# Minibinder substitutions against a Chloroflexota HU protein

The target is an HU family DNA-binding protein from Chloroflexota.

Target sequence: MSLNKNKMVREIGRRTRLKNRDVQLMLETLIDVWTEELVAGGRIELENFLVLETQTIDRGENAGTVGGKDAPRYVRRVVARGSKKMRGLLKYFVE

Starting design: MKERLRRLREMAKEQRPNMTPAMARLMEAQLNFVERLIEDGRTEKAEEIMDEIEEIYEMAARGEGKLAELRRKMIKVAMELFKAFA

Modelled complex:
Amino acid sequence: MSLNKNKMVREIGRRTRLKNRDVQLMLETLIDVWTEELVAGGRIELENFLVLETQTIDRGENAGTVGGKDAPRYVRRVVARGSKKMRGLLKYFVE
Amino acid sequence: MKERLRRLREMAKEQRPNMTPAMARLMEAQLNFVERLIEDGRTEKAEEIMDEIEEIYEMAARGEGKLAELRRKMIKVAMELFKAFA
């Protein structure tokens, strides 16, 4: 099962007793601001949770040409890694 | 305390030119959460958060900090607001 935005809004609203509409606005605008920072090449640190940052990948001079057109040499992707606390929590899981 | 919130909403409008549209909408969402703290009678927490918000708006007004720094501070406030209701 995966957690999506609608499930998050509902669960947060239930836990906080905030209206789901208010939670949705805050969550959506927060994601928009995170996106702006990552697109600008920045980094998002969520204390005790995750670090999100962009990674630029050099594909080399022969980066693929599909359909007869040159693909970009440099590509950006978002990478996520666990905070120190998150990695500690995951280290002792029971199989 | 309602009067302080009204003043912060005016400051937010004044700072819209110093923000992206997404940042401006996040400012509105944050102030809506502060309003709920006030309605719930959590005045001490509301004042703590309003102090942080006012600092961000004053920084923007003085032309201090890049957009990245303003975003970082606004994100921190948003997370604090979620925690306040958890």

All structures and outcomes here are computed predictions, plausible but not verified by experiment.

## Step 1: p.Met23His/p.Phe85Thr

Incorporating p.Met23His/p.Phe85Thr is predicted to reduce affinity sharply. In the starting design, binder Phe85, on helix 4, rests against target Thr16 and Leu18, while binder Met23 only grazes target Val33 and Glu36. The variant has no reliable binding pose. A small, polar threonine probably cannot replace the ring's nonpolar surface, though the histidine may contribute. The starting design remains the current lead.

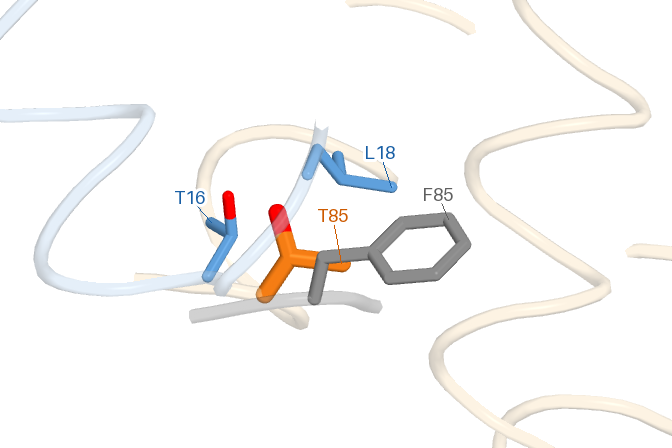
Binder p.Phe85Thr beside target Thr16 and Leu18, with the old side chain gray, the new one orange and target residues blue. Only one of the repeated predictions is pictured each time, with dashes for its possible hydrogen bonds; a bond that most other predictions lack is treated as absent in the text.

## Step 2: p.Ala68Ser/p.Ala78Ser

The pair p.Ala68Ser/p.Ala78Ser is predicted to be favorable for binding. Both positions lie on binder helix 4. Ala68 hardly reaches target Glu37, whereas the Ser68 hydroxyl hydrogen-bonds to it. Binder Ser78 keeps the alanine's contacts with target Met26 and Leu30, although binder Leu81 loses Met26. The new hydrogen bond is a plausible source of the gain, but neither serine is tested alone. Both carry forward into the current lead.

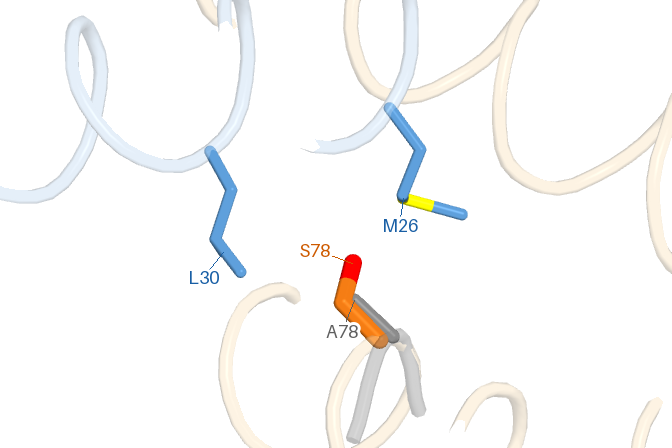
Binder p.Ala78Ser with target Met26 and Leu30.

## Step 3: p.Phe33Arg/p.Arg36Tyr

Substitution set p.Phe33Arg/p.Arg36Tyr is predicted to fall far below the current lead. On binder helix 2, Phe33 lies against target Leu18, Asp22, Val23 and Met26, and Arg36 touches Leu18 while hydrogen-bonding to the backbone of target Arg17. The variant cannot be placed with confidence. It puts a charge into a mostly nonpolar patch and removes the arginine's hydrogen-bonding group, either of which could be costly.

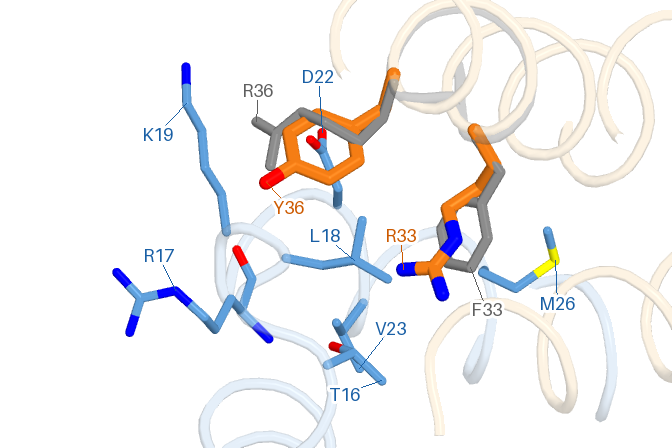
Binder p.Phe33Arg/p.Arg36Tyr overlaid on the earlier pose, near target Arg17, Leu18, Asp22, Val23 and Met26.

## Step 4: p.Glu48Lys/p.Phe82Leu

Introducing p.Glu48Lys/p.Phe82Leu is expected to reduce affinity. Binder Phe82, on helix 4, fits against target Ile12 and Met26; Leu82 only brushes Met26, and binder Gln30 also loses that methionine. Binder position 48, on helix 3, makes no stable target contact with either charge. The shorter reach of leucine is the likelier cause, although an indirect effect of the charge reversal remains possible.

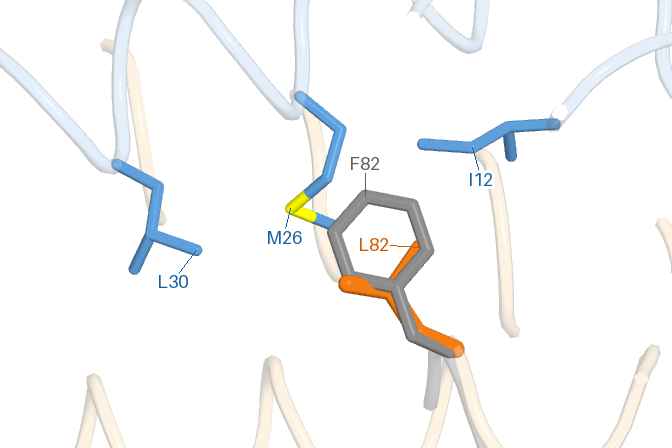
Binder p.Phe82Leu with target Ile12, Met26 and Leu30.

## Step 5: p.Arg72Val/p.Phe85Met

The combination p.Arg72Val/p.Phe85Met is strongly unfavorable for predicted binding. Binder Arg72 has no persistent target contact, so the direct interface change is the removal of the binder's Phe85 ring from target Thr16 and Leu18. No dependable pose emerges. Flexible methionine may be a poor replacement for a flat ring, and valine, a weak helix former, may also unsettle binder helix 4.

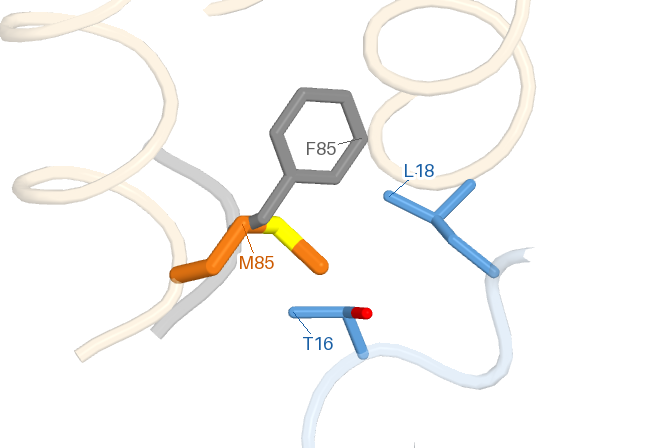
Binder p.Phe85Met with target Thr16 and Leu18.

## Step 6: p.Arg25Ser/p.Arg71Asn

Against the current lead, p.Arg25Ser/p.Arg71Asn is predicted to underperform by a wide margin. Binder Arg25 lies along target Thr29 and forms a salt bridge with Asp32. Binder Arg71 covers target Val33 and pairs with Glu36 and Glu37. The variant's pose is uncertain. Short, neutral side chains can supply neither the reach nor the charge that suits this acidic stretch of target helix, but the cost cannot be divided between the two positions.

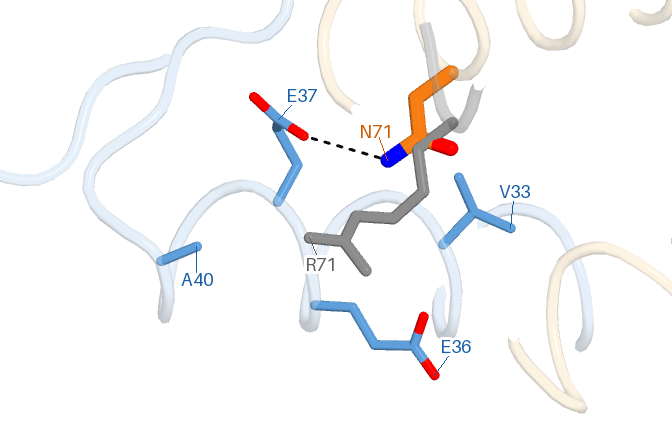
Binder p.Arg71Asn with target Val33, Glu36, Glu37 and Ala40.

## Step 7: p.Met79Arg/p.Phe82Met

Incorporating p.Met79Arg/p.Phe82Met lowers the predicted affinity. Binder Met79 only skims target Leu30, Trp34 and Leu46, whereas Arg79 lies against target Glu47 and hydrogen-bonds to its backbone. Binder Met82, however, loses the ring's contact with target Ile12 and sits loosely by Met26 and Leu30. Binder Ile75 also lets go of target Leu30. The new polar contact apparently does not make up for the thinner hydrophobic packing.

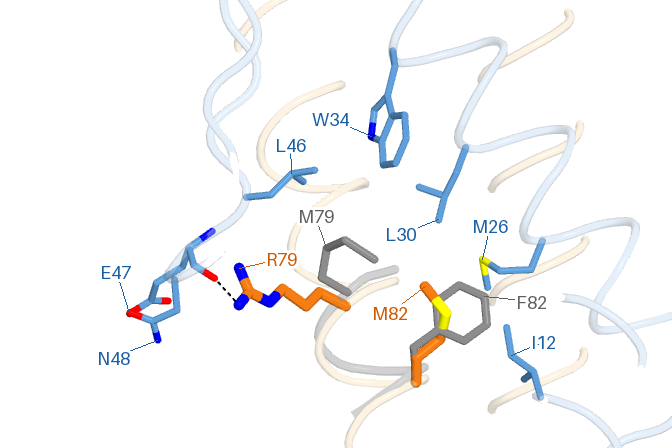
Binder p.Met79Arg/p.Phe82Met with target Ile12, Met26, Leu30, Trp34, Leu46 and Glu47.

## Step 8: p.Arg25Tyr/p.Phe82Glu

The pair p.Arg25Tyr/p.Phe82Glu is predicted to be highly unfavorable for binding. Tyrosine cannot reproduce the salt bridge from binder Arg25 to target Asp32, and glutamate puts a carboxylate where binder Phe82 meets target Ile12 and Met26. No credible pose results. Burying a charge among nonpolar side chains is generally expensive, so both substitutions are plausible liabilities.

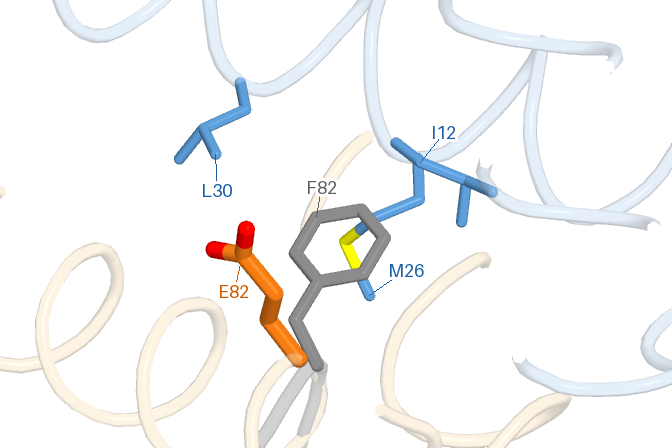
Binder p.Phe82Glu overlaid on the earlier pose, with target Ile12, Met26 and Leu30.

## Step 9: p.Arg25Tyr/p.Phe85Val

Substitution set p.Arg25Tyr/p.Phe85Val stands far behind the current lead in predicted binding. Binder Tyr25 settles against target Leu25, giving up the arginine's contact with Thr29 and its salt bridge to Asp32. Binder Val85 keeps target Thr16 but no longer reaches Leu18, and binder Phe33 loses target Asp22. The tyrosine's new packing seems insufficient to offset a lost charge pair and a smaller side chain at 85.

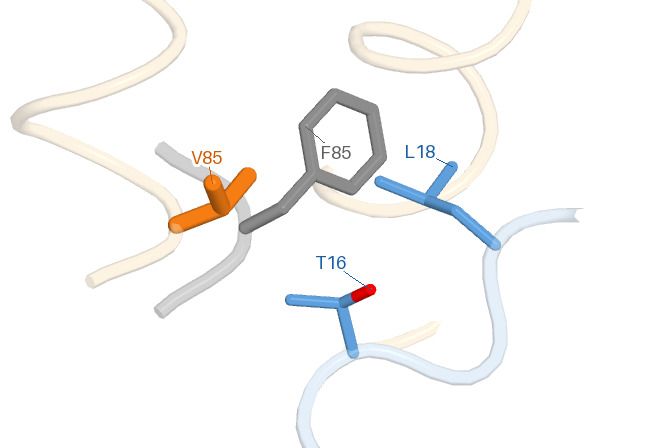
Binder p.Phe85Val with target Thr16 and Leu18.

## Step 10: p.Arg36Trp/p.Met79Leu

Introducing p.Arg36Trp/p.Met79Leu is expected to weaken binding greatly. In the current lead, binder Arg36 meets the target loop at Leu18 and the Arg17 backbone, while binder Met79 sits lightly by target Leu30, Trp34 and Leu46. The variant finds no well-defined pose. As with tyrosine in step 3, a rigid aromatic at 36 may be unable to follow the loop as arginine does, though the leucine's share is unknown.

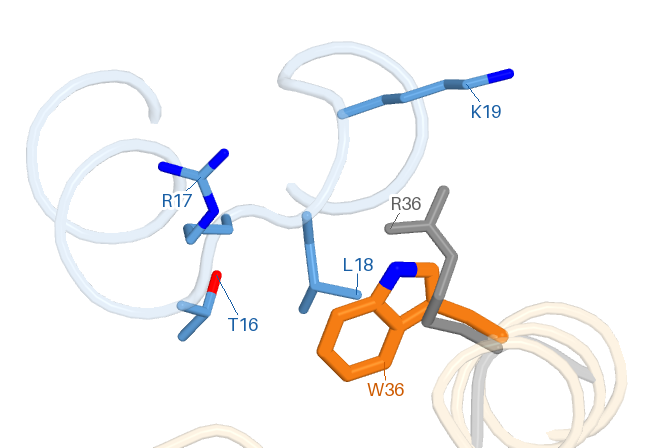
Binder p.Arg36Trp overlaid on the earlier pose, with target Thr16, Arg17, Leu18 and Lys19.

## Step 11: p.Phe82Leu/p.Phe85Ile

The combination p.Phe82Leu/p.Phe85Ile is very unfavorable for modelled binding. It removes both rings from the end of binder helix 4, where Phe82 meets target Ile12 and Met26 and Phe85 meets target Thr16 and Leu18. The binder can no longer be positioned reliably. Both replacements are hydrophobic, which suggests that size and shape matter here as well as nonpolar character.

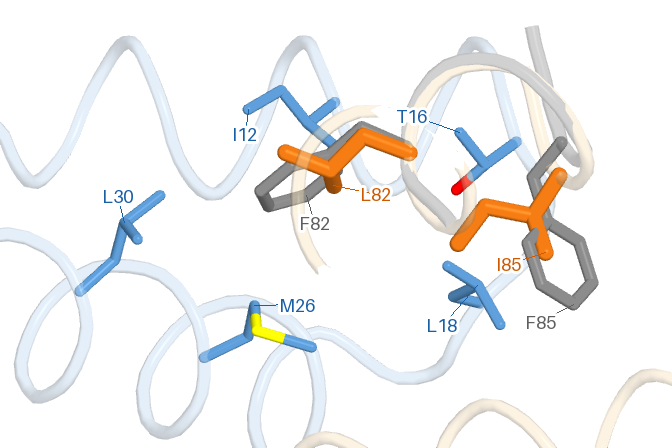
Binder p.Phe82Leu/p.Phe85Ile overlaid on the earlier pose, with target Ile12, Thr16, Leu18, Met26 and Leu30.

## Step 12: p.Phe33Tyr/p.Arg72Tyr

Compared with the current lead, p.Phe33Tyr/p.Arg72Tyr is predicted to do much worse. Binder Arg72 has no lasting target contact, but binder Phe33 is nestled among target Leu18, Asp22, Val23 and Met26. The variant lacks a trustworthy pose. The added hydroxyl at 33 may crowd this site or be buried without a partner. Binder position 72 also changes in step 5, another large loss, so an indirect role for it cannot be excluded.

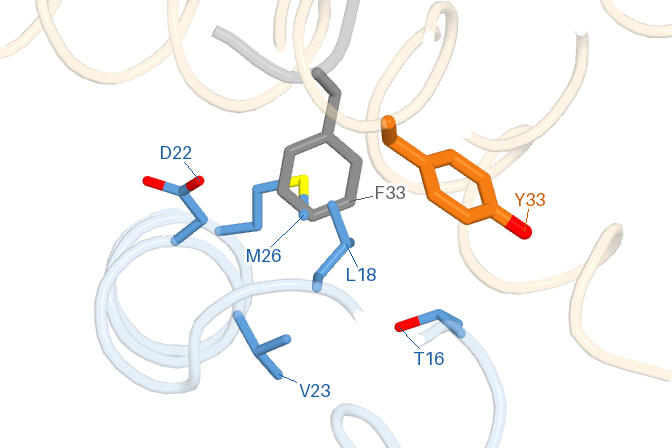
Binder p.Phe33Tyr with target Leu18, Asp22, Val23 and Met26.

## Step 13: p.Ser78Ile/p.Phe85Leu

Incorporating p.Ser78Ile/p.Phe85Leu is predicted to reduce affinity. Binder Ile78 adds target Thr29 to the serine's contacts with Met26 and Leu30, while binder Leu85 keeps target Thr16 and trades Leu18 for Ile12. The pose shifts: binder Leu26 gains target Leu25 and Met26, and binder Ala29 gains target Asp22. Meanwhile binder Thr20 loses its hydrogen bond and packing with target Glu36, and binder Ala22 leaves target Asp32. Extra bulk at 78 may push the binder out of register, though the change at 85 could also move it.

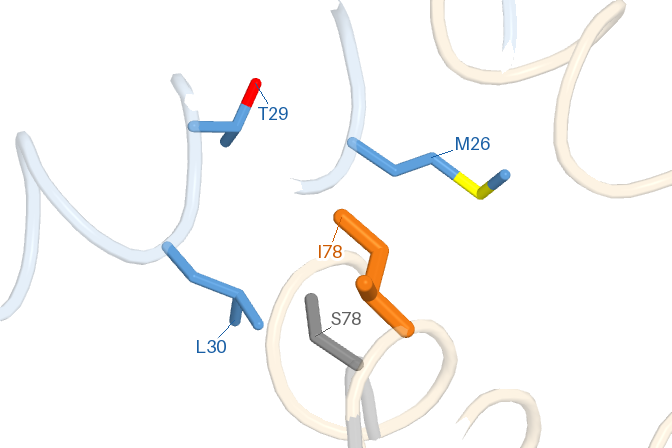
Binder p.Ser78Ile with target Met26, Thr29 and Leu30.

## Step 14: p.Met19Phe/p.Pro21Glu

The pair p.Met19Phe/p.Pro21Glu is favorable for predicted binding. Binder position 19 lies in a loop and 21 at the start of helix 2, and neither holds a steady target contact before or after. Elsewhere, binder Ala22 gains target Glu36 and binder Ile75 loses target Leu30. These contacts do not clearly explain the gain, which may arise within the binder's own fold. Both substitutions join Ser68 and Ser78 in the current lead.

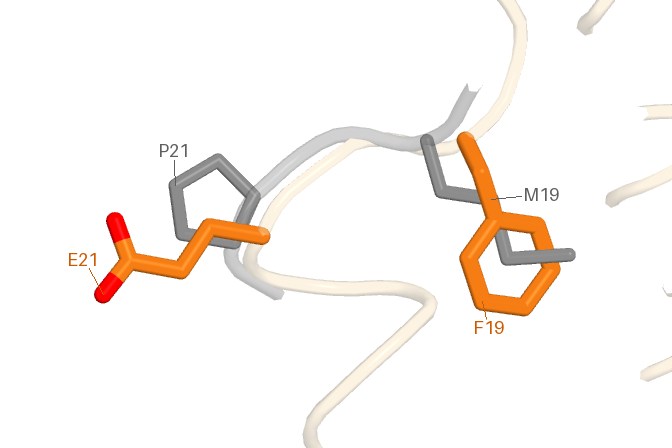
Binder p.Met19Phe/p.Pro21Glu, with no target residue close enough to be drawn.

## Step 15: p.Leu26Ile/p.Asn32Arg

Substitution set p.Leu26Ile/p.Asn32Arg is predicted to trail the current lead badly. On binder helix 2, Leu26 fits against target Thr29, Leu30 and Val33, while Asn32 is only loosely in touch with target Asp22 and Leu25. No convincing pose is found. Isoleucine branches closer to the backbone and may fit this patch poorly. Arginine could in principle pair with target Asp22, but its bulk may instead interfere.

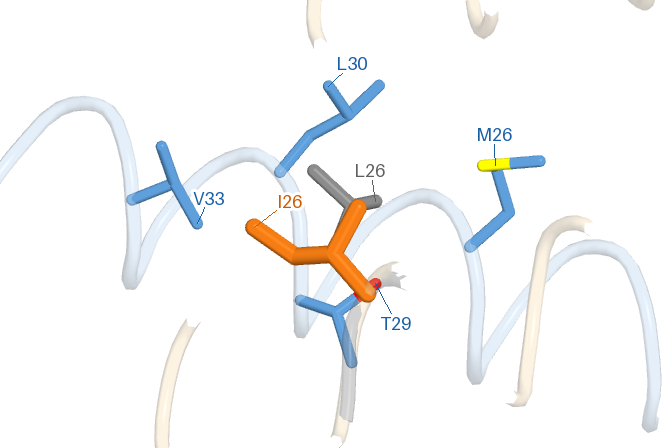
Binder p.Leu26Ile overlaid on the earlier pose, with target Met26, Thr29, Leu30 and Val33.

## Step 16: p.Ala29Lys/p.Asn32Arg

Introducing p.Ala29Lys/p.Asn32Arg is expected to cut affinity steeply. Binder Ala29 sits against target Leu25 and Met26, where a long, charged lysine probably has little room. Arginine again replaces binder Asn32 at the margin of target Asp22 and Leu25, and the pose is again unresolved. Because Arg32 is shared with step 15, it could account for both losses, leaving the costs of binder Ile26 and Lys29 uncertain.

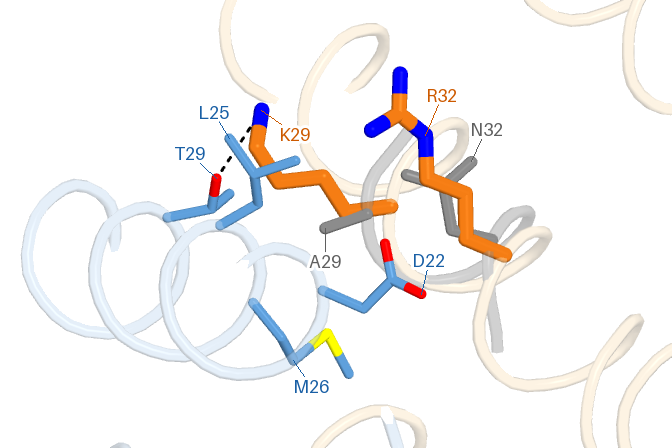
Binder p.Ala29Lys/p.Asn32Arg with target Asp22, Leu25, Met26 and Thr29.

## Step 17: p.Ala29Gly/p.Phe85Ile

The combination p.Ala29Gly/p.Phe85Ile is predicted to be markedly unfavorable for binding. Binder Gly29 loses target Leu25 and scarcely meets Met26, while binder Ile85 retains target Thr16 and Leu18. Binder Arg72 gains a salt bridge to target Glu37, and binder Ile75 and Met79 reach target Ile44 and Leu46, respectively. However, binder Ala22 loses target Glu36, binder Ser68 its hydrogen bond to target Glu37, and binder Ser78 its contact with target Met26. Glycine may loosen the packing and the helix, and isoleucine may cover the same partners less fully than a ring.

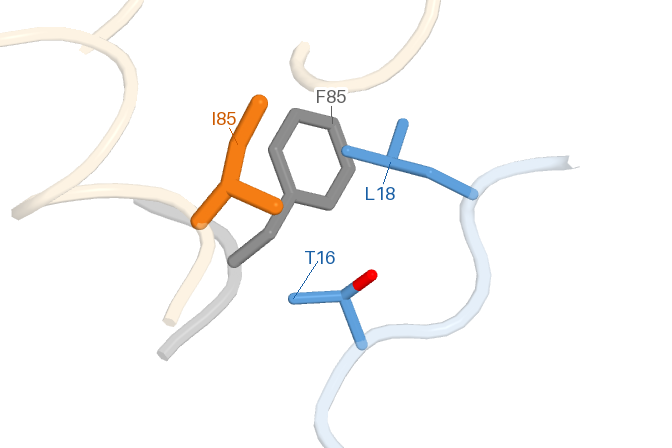
Binder p.Phe85Ile with target Thr16 and Leu18.

## Final design

The best design is the step 14 variant, carrying p.Met19Phe/p.Pro21Glu/p.Ala68Ser/p.Ala78Ser. It is predicted to bind far better than the starting design, with a confidently modelled interface.

Final sequence: MKERLRRLREMAKEQRPNFTEAMARLMEAQLNFVERLIEDGRTEKAEEIMDEIEEIYEMAARGEGKLSELRRKMIKVSMELFKAFA

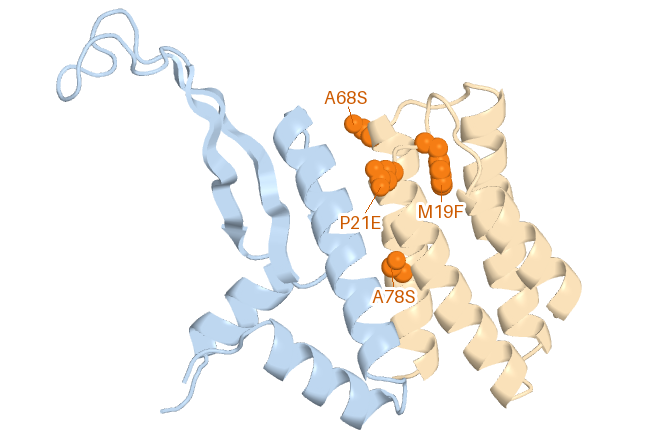
The whole final complex, with the target pale blue, the binder pale orange and side chains that differ from the start as orange spheres.

## What the predictions favor

Binder helices 2 and 4 carry the interface. Since substitutions come in pairs, preferences at single positions are inferences.

The predictions favor phenylalanine at binder positions 33, 82 and 85, covering the largely nonpolar target surface of Ile12, Thr16, Leu18, Val23 and Met26. Binder Leu26 and Ile75 extend the packing across target Leu30, Val33 and Trp34. Small side chains appear to suit the close approach to target Met26: alanine at binder 29 and serine at 78.

The target's acidic residues favor positive charges and hydrogen-bond donors. Binder Arg25 pairs with target Asp32, and binder Arg71 with target Glu36 and Glu37, supported by binder Thr20 and Ser68. Binder Arg36 holds the backbone of target Arg17. Binder Phe19 and Glu21 are worth keeping together despite their lack of direct contact.

The changes to avoid, on these predictions, are replacing the three interface phenylalanines, even with other hydrophobic residues, and removing binder Arg25, Arg36 or Arg71. Charges in the nonpolar patch, arginine at binder 32, isoleucine at 26 or 78, and glycine at 29 also appear only in variants predicted to bind more weakly.